Client: Which surface of the target does this binder cover?

Consultant: It covers a largely nonpolar helix face, a neighboring strand, and loops bearing a phenylalanine and positively charged side chains. The target is the Peptidase M15C domain-containing protein from Candidatus Levybacteria bacterium RBG_16_35_11.

Client: Here is the target sequence: MRLGEKQELFAQLYAEHIIWLHTCGYEVRLGDVFAREGHREGSNHYIKLAGDINLFKNGEYITTTMGHRESGEKWESRHELCRWGGNWDKDDHPGEPGEDDGNHYSLLHNGRM

And here is the starting 63-residue minibinder: MTLKELAILLGELLIVEAEADAKGIYDKDLDRKMDEFVEKWNEGDIDEAAKIAEEILKEHYNS

The predicted pose of the binder on its target:
Amino acid sequence: MRLGEKQELFAQLYAEHIIWLHTCGYEVRLGDVFAREGHREGSNHYIKLAGDINLFKNGEYITTTMGHRESGEKWESRHELCRWGGNWDKDDHPGEPGEDDGNHYSLLHNGRM
Amino acid sequence: MTLKELAILLGELLIVEAEADAKGIYDKDLDRKMDEFVEKWNEGDIDEAAKIAEEILKEHYNS
Repeated sequence: MRLGEKQELFAQLYAEHIIWLHTCGYEVRLGDVFAREGHREGSNHYIKLAGDINLFKNGEYITTTMGHRESGEKWESRHELCRWGGNWDKDDHPGEPGEDDGNHYSLLHNGRM
Repeated sequence: MTLKELAILLGELLIVEAEADAKGIYDKDLDRKMDEFVEKWNEGDIDEAAKIAEEILKEHYNS
């Protein structure tokens, strides 16, 4: 799949995921989704293959990666390229900073998540 | 405006941003408006967020 096709897929899936999260009783505030800088070199954020989601439920900010588990597992199920930052511990990949990054939702591209 | 409709606009904005990146276009005004869209979404001002998104889309596709 070409980069442009992945960008279109990400845009579609990210929007659908937010809609689904609200049907589940979450509220979504947008994290970095239009970033051009502020992440490590080669970040999928810069090429519009990653976006951060901040989840709230019952007015409370969800502060833990495990609190994102329902959302993260659903994201992973949407497409074979979908990657969720709370699951890096099983698939170390060079180029992405940190592990247990529960707000991070992305598509795999050239070994980066 | 509903949240579903706003999320659809967000997806369209992501496409606009990706197209600008692919063309190597730096547009300071577009970046500012994207930041304003996110701010209004995060403040819960769905109607203002939608207005900003529609302005972005109009300018992008009418150029």

Consultant: The binder's first helix runs along the target helix and reaches target Phe34, Arg36 and Lys48. Its second helix meets target Leu30 and Phe34. Every structure here is predicted, and every binding outcome is inferred from those structures rather than measured.

Client: What does the binder substitution E17L do?

Consultant: Predicted affinity holds steady. In the first helix, leucine keeps glutamate's contacts with target Phe34 and Lys48 but gives up the salt bridge to Arg36. Binder Leu10, Leu13 and Leu14 lose contact with target Phe34, while binder Asp35 gains it. The starting design remains the running best.

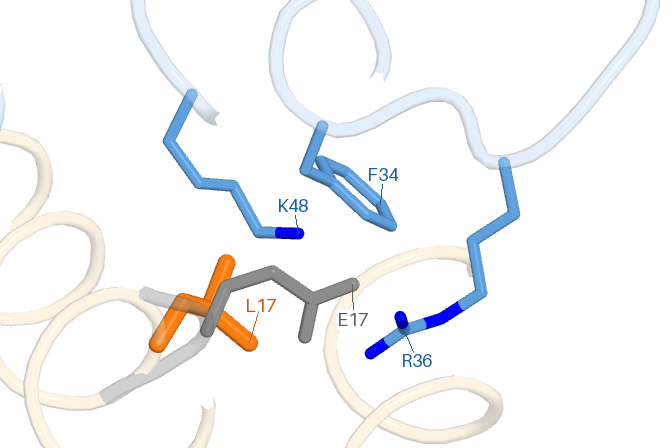
E17L beside target Phe34, Arg36 and Lys48, with the old side chain gray, the new one orange and target residues blue. Each close-up shows one of several predicted models, with close polar atoms joined by dashes; the discussion ignores those that don't recur across predictions.

Client: What about K4E with G11A?

Consultant: Computed binding goes up, and this variant becomes the running best. Binder position 4 touches target Ile19 either way. Binder Gly11 only grazes the target, whereas alanine rests against target Ala11. The methyl may fill a gap and steady the first helix, but neither substitution is tested alone.

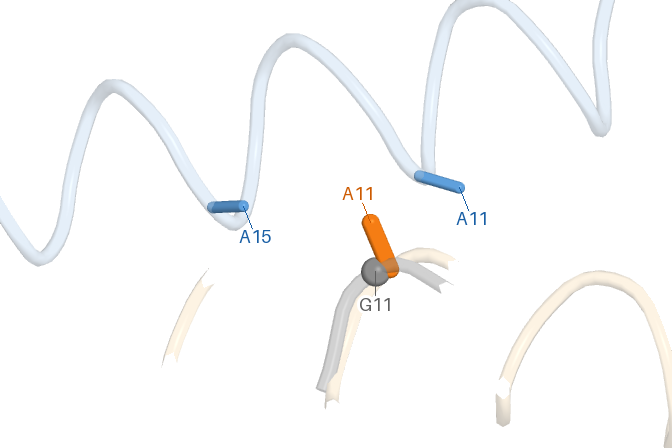
G11A with target Ala11 and Ala15.

Client: And L10I?

Consultant: Predicted affinity falls sharply. Binder Leu10 reaches from the first helix to target Tyr14, Leu30 and Phe34, and isoleucine keeps only the first two. It is equally nonpolar, so branching next to the backbone may be what fits poorly.

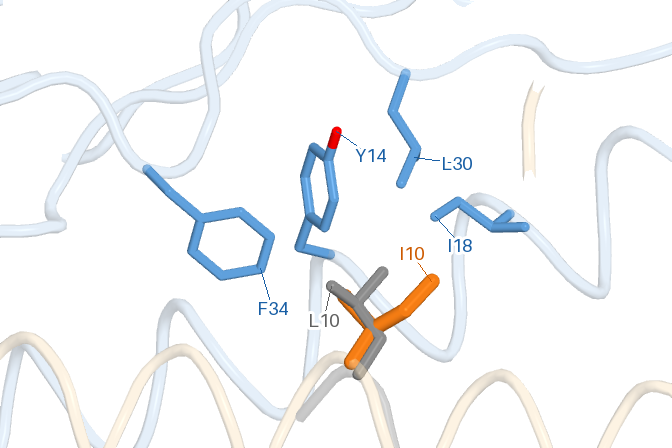
L10I among target Tyr14, Ile18, Leu30 and Phe34.

Client: How do L14V and A18W fare together?

Consultant: The pair is computed to be unfavorable. Shortening binder Leu14 keeps target Ala11 in reach but loses Val33 and Phe34. Binder Trp18 retains alanine's contacts with target Gln7 and Lys48 and adds a hydrogen bond to Gln7. Either lost nonpolar packing or added bulk could be responsible.

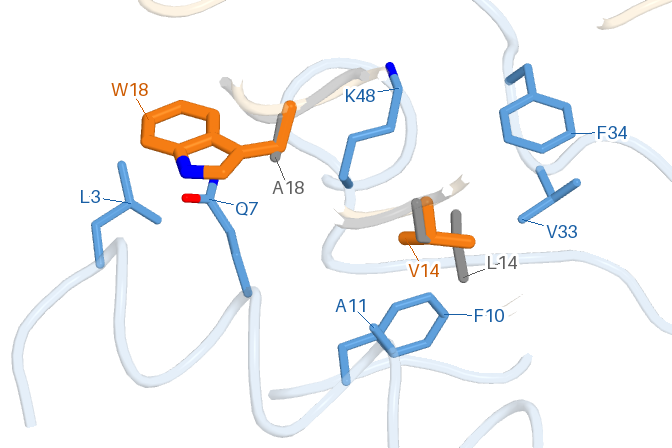
L14V and A18W with target Gln7, Ala11, Val33, Phe34 and Lys48.

Client: What happens with L10Y?

Consultant: Computed binding goes down steeply. Tyrosine still meets target Tyr14 and Leu30 but trades Phe34 for Val33. Binder Leu13 also leaves target Phe34, and binder Glu17 loses its salt bridge, suggesting that the large ring unsettles the helix's fit.

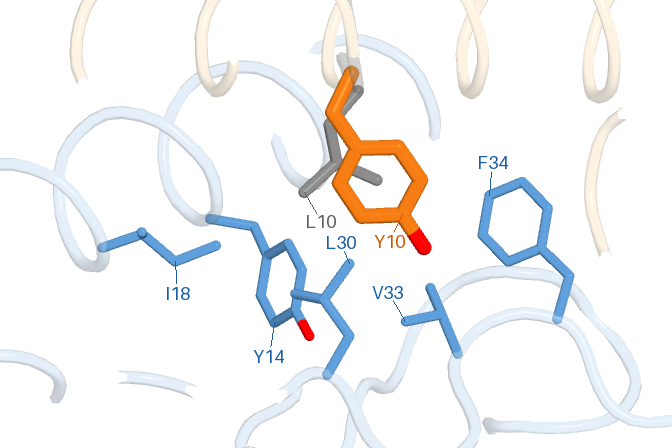
L10Y among target Tyr14, Leu30, Val33 and Phe34.

Client: And I15T with N42Y?

Consultant: This variant is predicted to be very harmful. Polar threonine loses most of binder Ile15's contact with target Glu8 and Ala11. In the second helix, tyrosine replaces Asn42's hydrogen bond to the target Leu30 backbone with a backbone hydrogen bond to target Arg29. The Ala11 residues of the two chains also separate, so several losses may contribute.

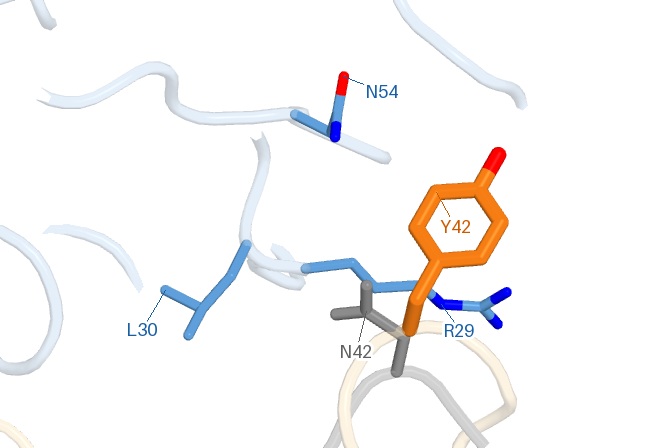
N42Y near target Arg29, Leu30 and Asn54.

Client: What about E17M and A18P?

Consultant: Computed binding is about level, so neither is kept. Methionine lies against target Phe34, Arg36 and Lys48 without glutamate's salt bridge, and proline retains only target Gln7. Binder Asp21 and Asp31 each lose a salt bridge, perhaps offset by new nonpolar contacts from binder Leu14 and Phe37.

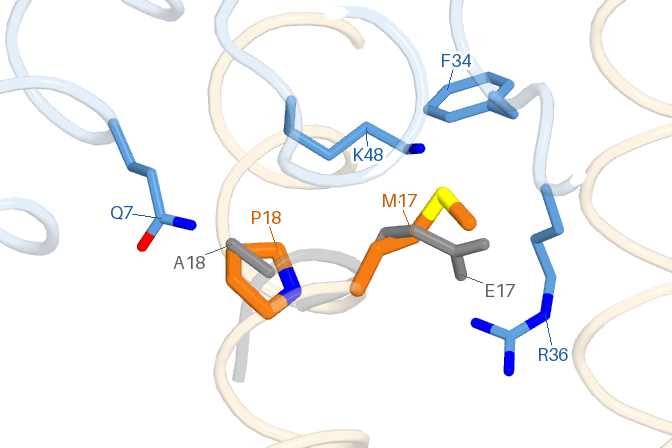
E17M and A18P with target Gln7, Phe34, Arg36 and Lys48.

Client: How does I15V do?

Consultant: It is predicted to be harmless, with no gain to carry forward. Valine only brushes target Glu8 and Ala11, so isoleucine's fuller contact seems dispensable, at least when the replacement is branched and nonpolar.

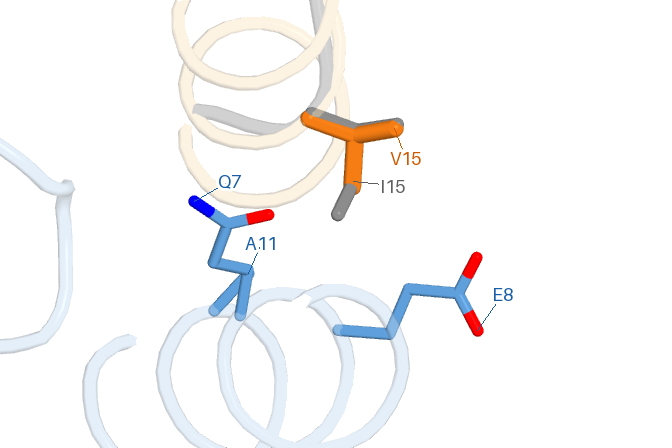
I15V beside target Gln7, Glu8 and Ala11.

Client: And E4I with I25D?

Consultant: Predicted affinity hardly moves, and the running best stands. Binder position 4 touches target Ile19 whether charged or nonpolar. Position 25, in a binder loop, goes from skimming target Arg36 to no lasting contact, so it probably has little to lose.

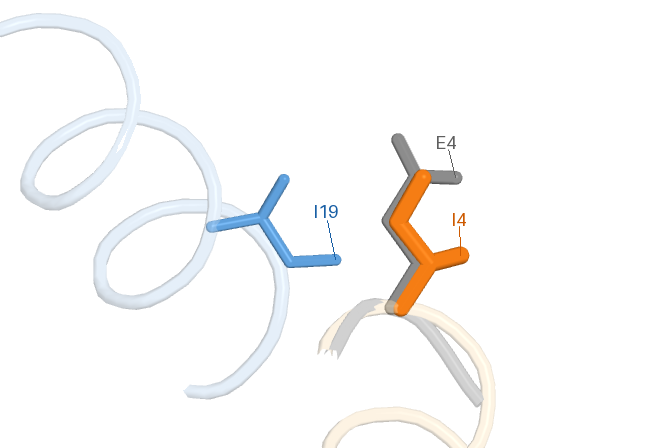
E4I next to target Ile19.

Client: What of E4Q with D21N?

Consultant: The pair is computed to be neutral and is not kept. Glutamine still meets target Ile19. Late in the first helix, asparagine exchanges Asp21's salt bridges to target Arg36 and Lys48 for a hydrogen bond to the target Tyr46 backbone. A new bridge from binder Glu17 to target Lys48 may help compensate.

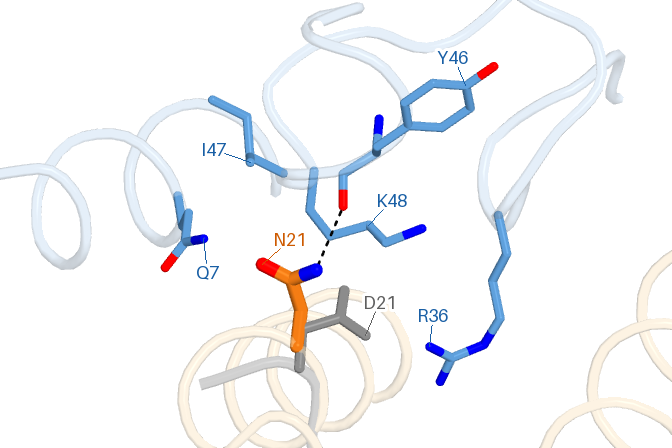
D21N near target Arg36, Tyr46 and Lys48.

Client: What does E17A do?

Consultant: Predicted affinity rises, making this the running best. Alanine keeps the contacts with target Phe34 and Lys48, though the salt bridge to Arg36 goes. Since leucine brings no gain here, small size together with a strong preference for helices may be the advantage. The contacts alone don't explain it.

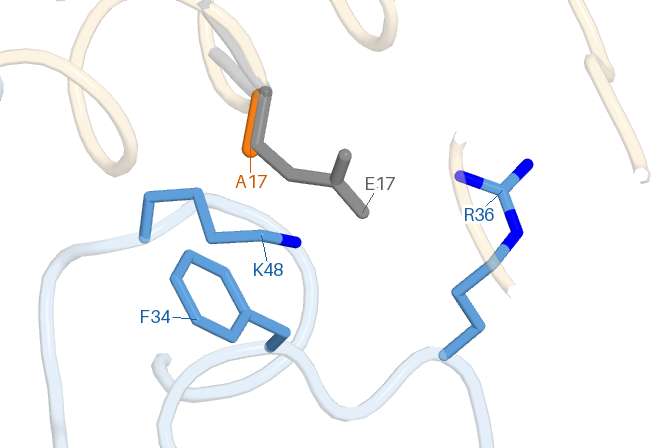
E17A with target Phe34, Arg36 and Lys48.

Client: How about A7R and A18V?

Consultant: Together they are predicted to be harmful. In the first helix, arginine adds target Glu16 to alanine's contacts with Ala15 and Ile19, while valine keeps target Gln7 and Lys48. Binder Leu3, Glu4 and Leu10 lose target His22, Ile19 and Phe34 respectively, though some new contacts form. The larger side chains may shift the helix.

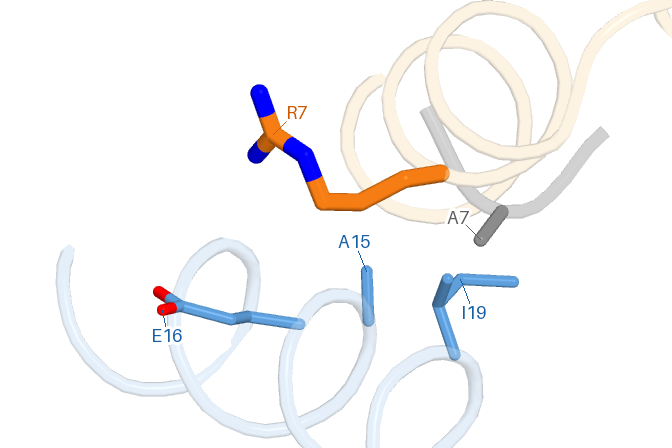
A7R beside target Ala15, Glu16 and Ile19.

Client: And L13F with A17F?

Consultant: Computed binding goes down a long way. Binder Phe17 keeps alanine's partners, but Phe13 loses leucine's contact with target Phe34. Binder Leu10 also leaves that ring, the Ala11 pair separates, and binder Asp21 loses its bridge to target Arg36. Two aromatic rings a helical turn apart may crowd this patch.

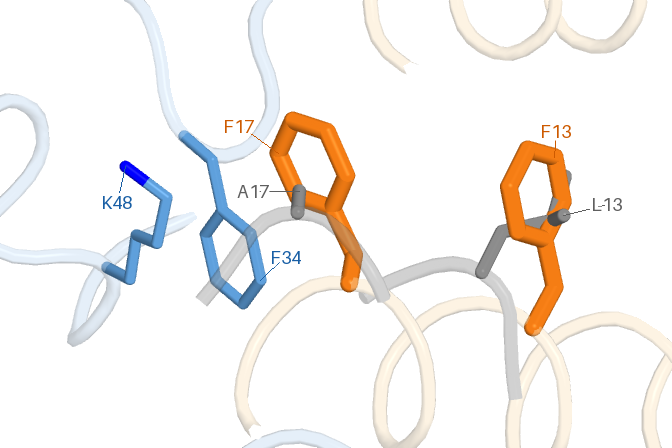
A17F and L13F with target Phe34 and Lys48.

Client: What about L3K with Y61F?

Consultant: Predicted affinity is essentially unchanged, so neither carries forward. Near the start of the first helix, lysine touches target His22 as leucine does, plausibly through its hydrocarbon stem. Position 61, in the binder's third helix, has no persistent target contact with either ring.

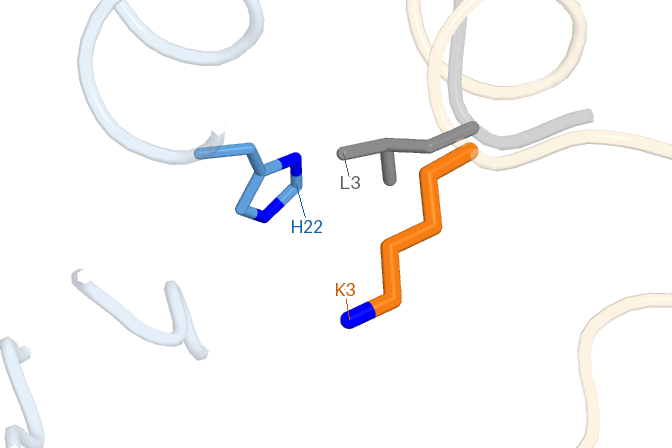
L3K next to target His22.

Client: And S63N?

Consultant: That is computed to be neutral, leaving the running best in place. Neither side chain engages the target from the binder's tail.

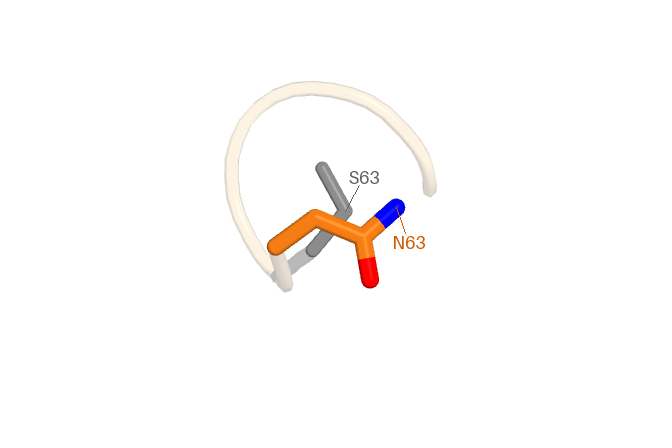
S63N, with no target residue close enough to draw.

Client: What happens with I15A and A17N?

Consultant: The pair is computed to be strongly unfavorable. In the first helix, alanine scarcely reaches target Ala11, which isoleucine rests against, while asparagine keeps position 17's contacts with target Phe34 and Lys48. Binder Ala11 also parts from target Ala11, and binder Asp21 loses its salt bridge to target Lys48. Lost nonpolar packing, a polar amide beside the target's ring, or both could be responsible.

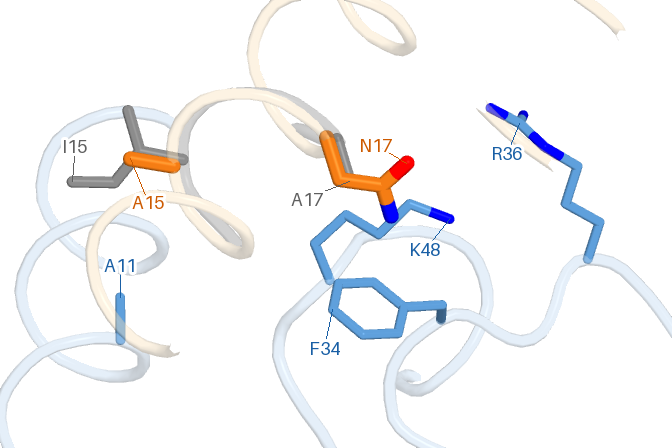
A17N and I15A with target Ala11, Phe34, Arg36 and Lys48.

Client: How do L3I and D27S fare?

Consultant: They are computed to be favorable, and both join the running best. Isoleucine keeps leucine's contact with target His22, and binder loop position 27 stays off the interface. Binder Phe37 gains contact with target Phe34, while binder Asp31 loses its bridge to target Arg36. These shifts don't reveal which substitution helps.

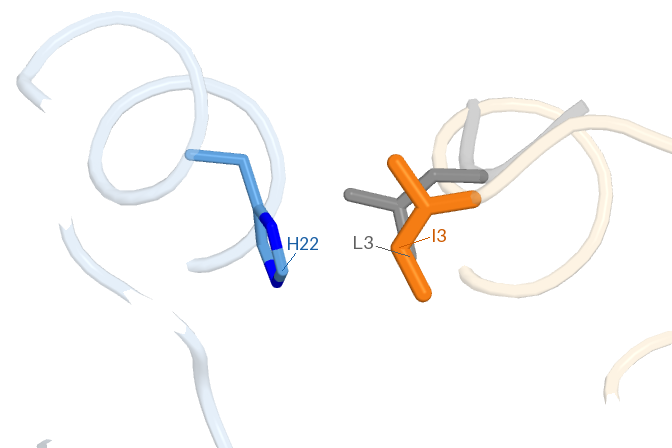
L3I next to target His22.

Client: What does F37W do?

Consultant: Predicted affinity falls. From the second helix, tryptophan keeps phenylalanine's contact with target Phe34 and adds Leu30. The larger ring may fit awkwardly, though the contacts show no clear cause.

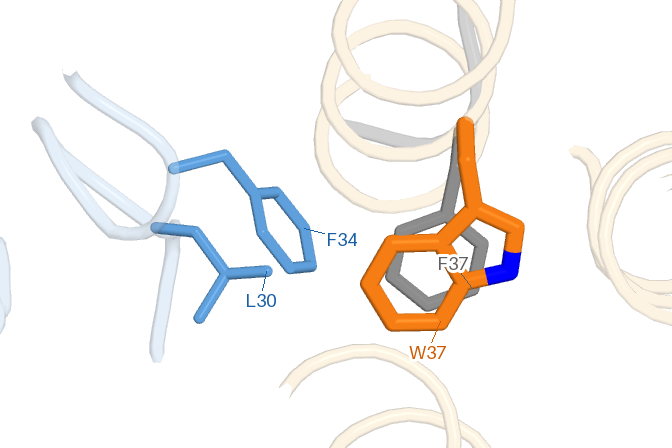
F37W with target Leu30 and Phe34.

Client: And A7S with L10Q?

Consultant: The pair is predicted to be harmless but is not kept. Serine preserves alanine's contacts with target Ala15 and Ile19. Glutamine holds target Tyr14 while losing Leu30 and Phe34, so losing Phe34 is unlikely to be the whole explanation for L10I and L10Y. A flexible chain may fit where their shapes cannot, although serine could be compensating.

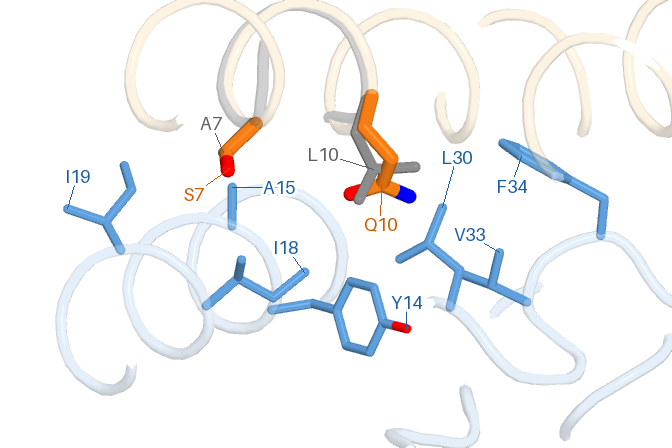
L10Q and A7S with target Tyr14, Ala15, Ile19, Leu30 and Phe34.

Client: Which design is best overall?

Consultant: It carries L3I, K4E, G11A, E17A and D27S. Its predicted affinity is far above the start's, and its interface is modelled with confidence. Its sequence is: MTIEELAILLAELLIVAAEADAKGIYSKDLDRKMDEFVEKWNEGDIDEAAKIAEEILKEHYNS

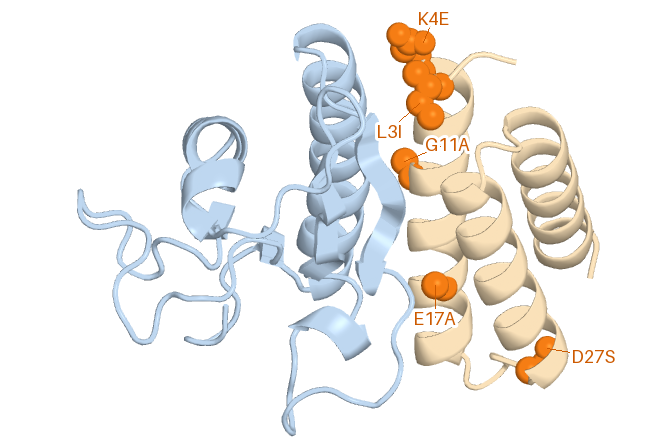
The final complex, with the target pale blue, the binder pale orange and side chains that differ from the start as orange spheres.

Client: What does this target want from a binder?

Consultant: The predictions favor a closely fitted nonpolar surface around target Leu30 and Phe34, supplied by binder Leu10, Leu13, Leu14, Met34, Phe37 and Val38. Binder Trp41 and Asn42 add hydrogen bonds to the target strand's backbone, though neither is varied alone.

Along the first helix, the predictions favor small residues at positions 7, 11, 17 and 18, with the clearest evidence for Ala17, and isoleucine or valine at 15. Binder positions 3 and 4 accept varied chemistry, and individual salt bridges to target Arg36 and Lys48 appear replaceable.

The predictions disfavor isoleucine or tyrosine at binder position 10 and tryptophan at 37. Paired substitutions also caution against shortening Leu14, threonine or alanine at 15, extra bulk at 7, 13 or 18, and an aromatic ring at 17 or 42.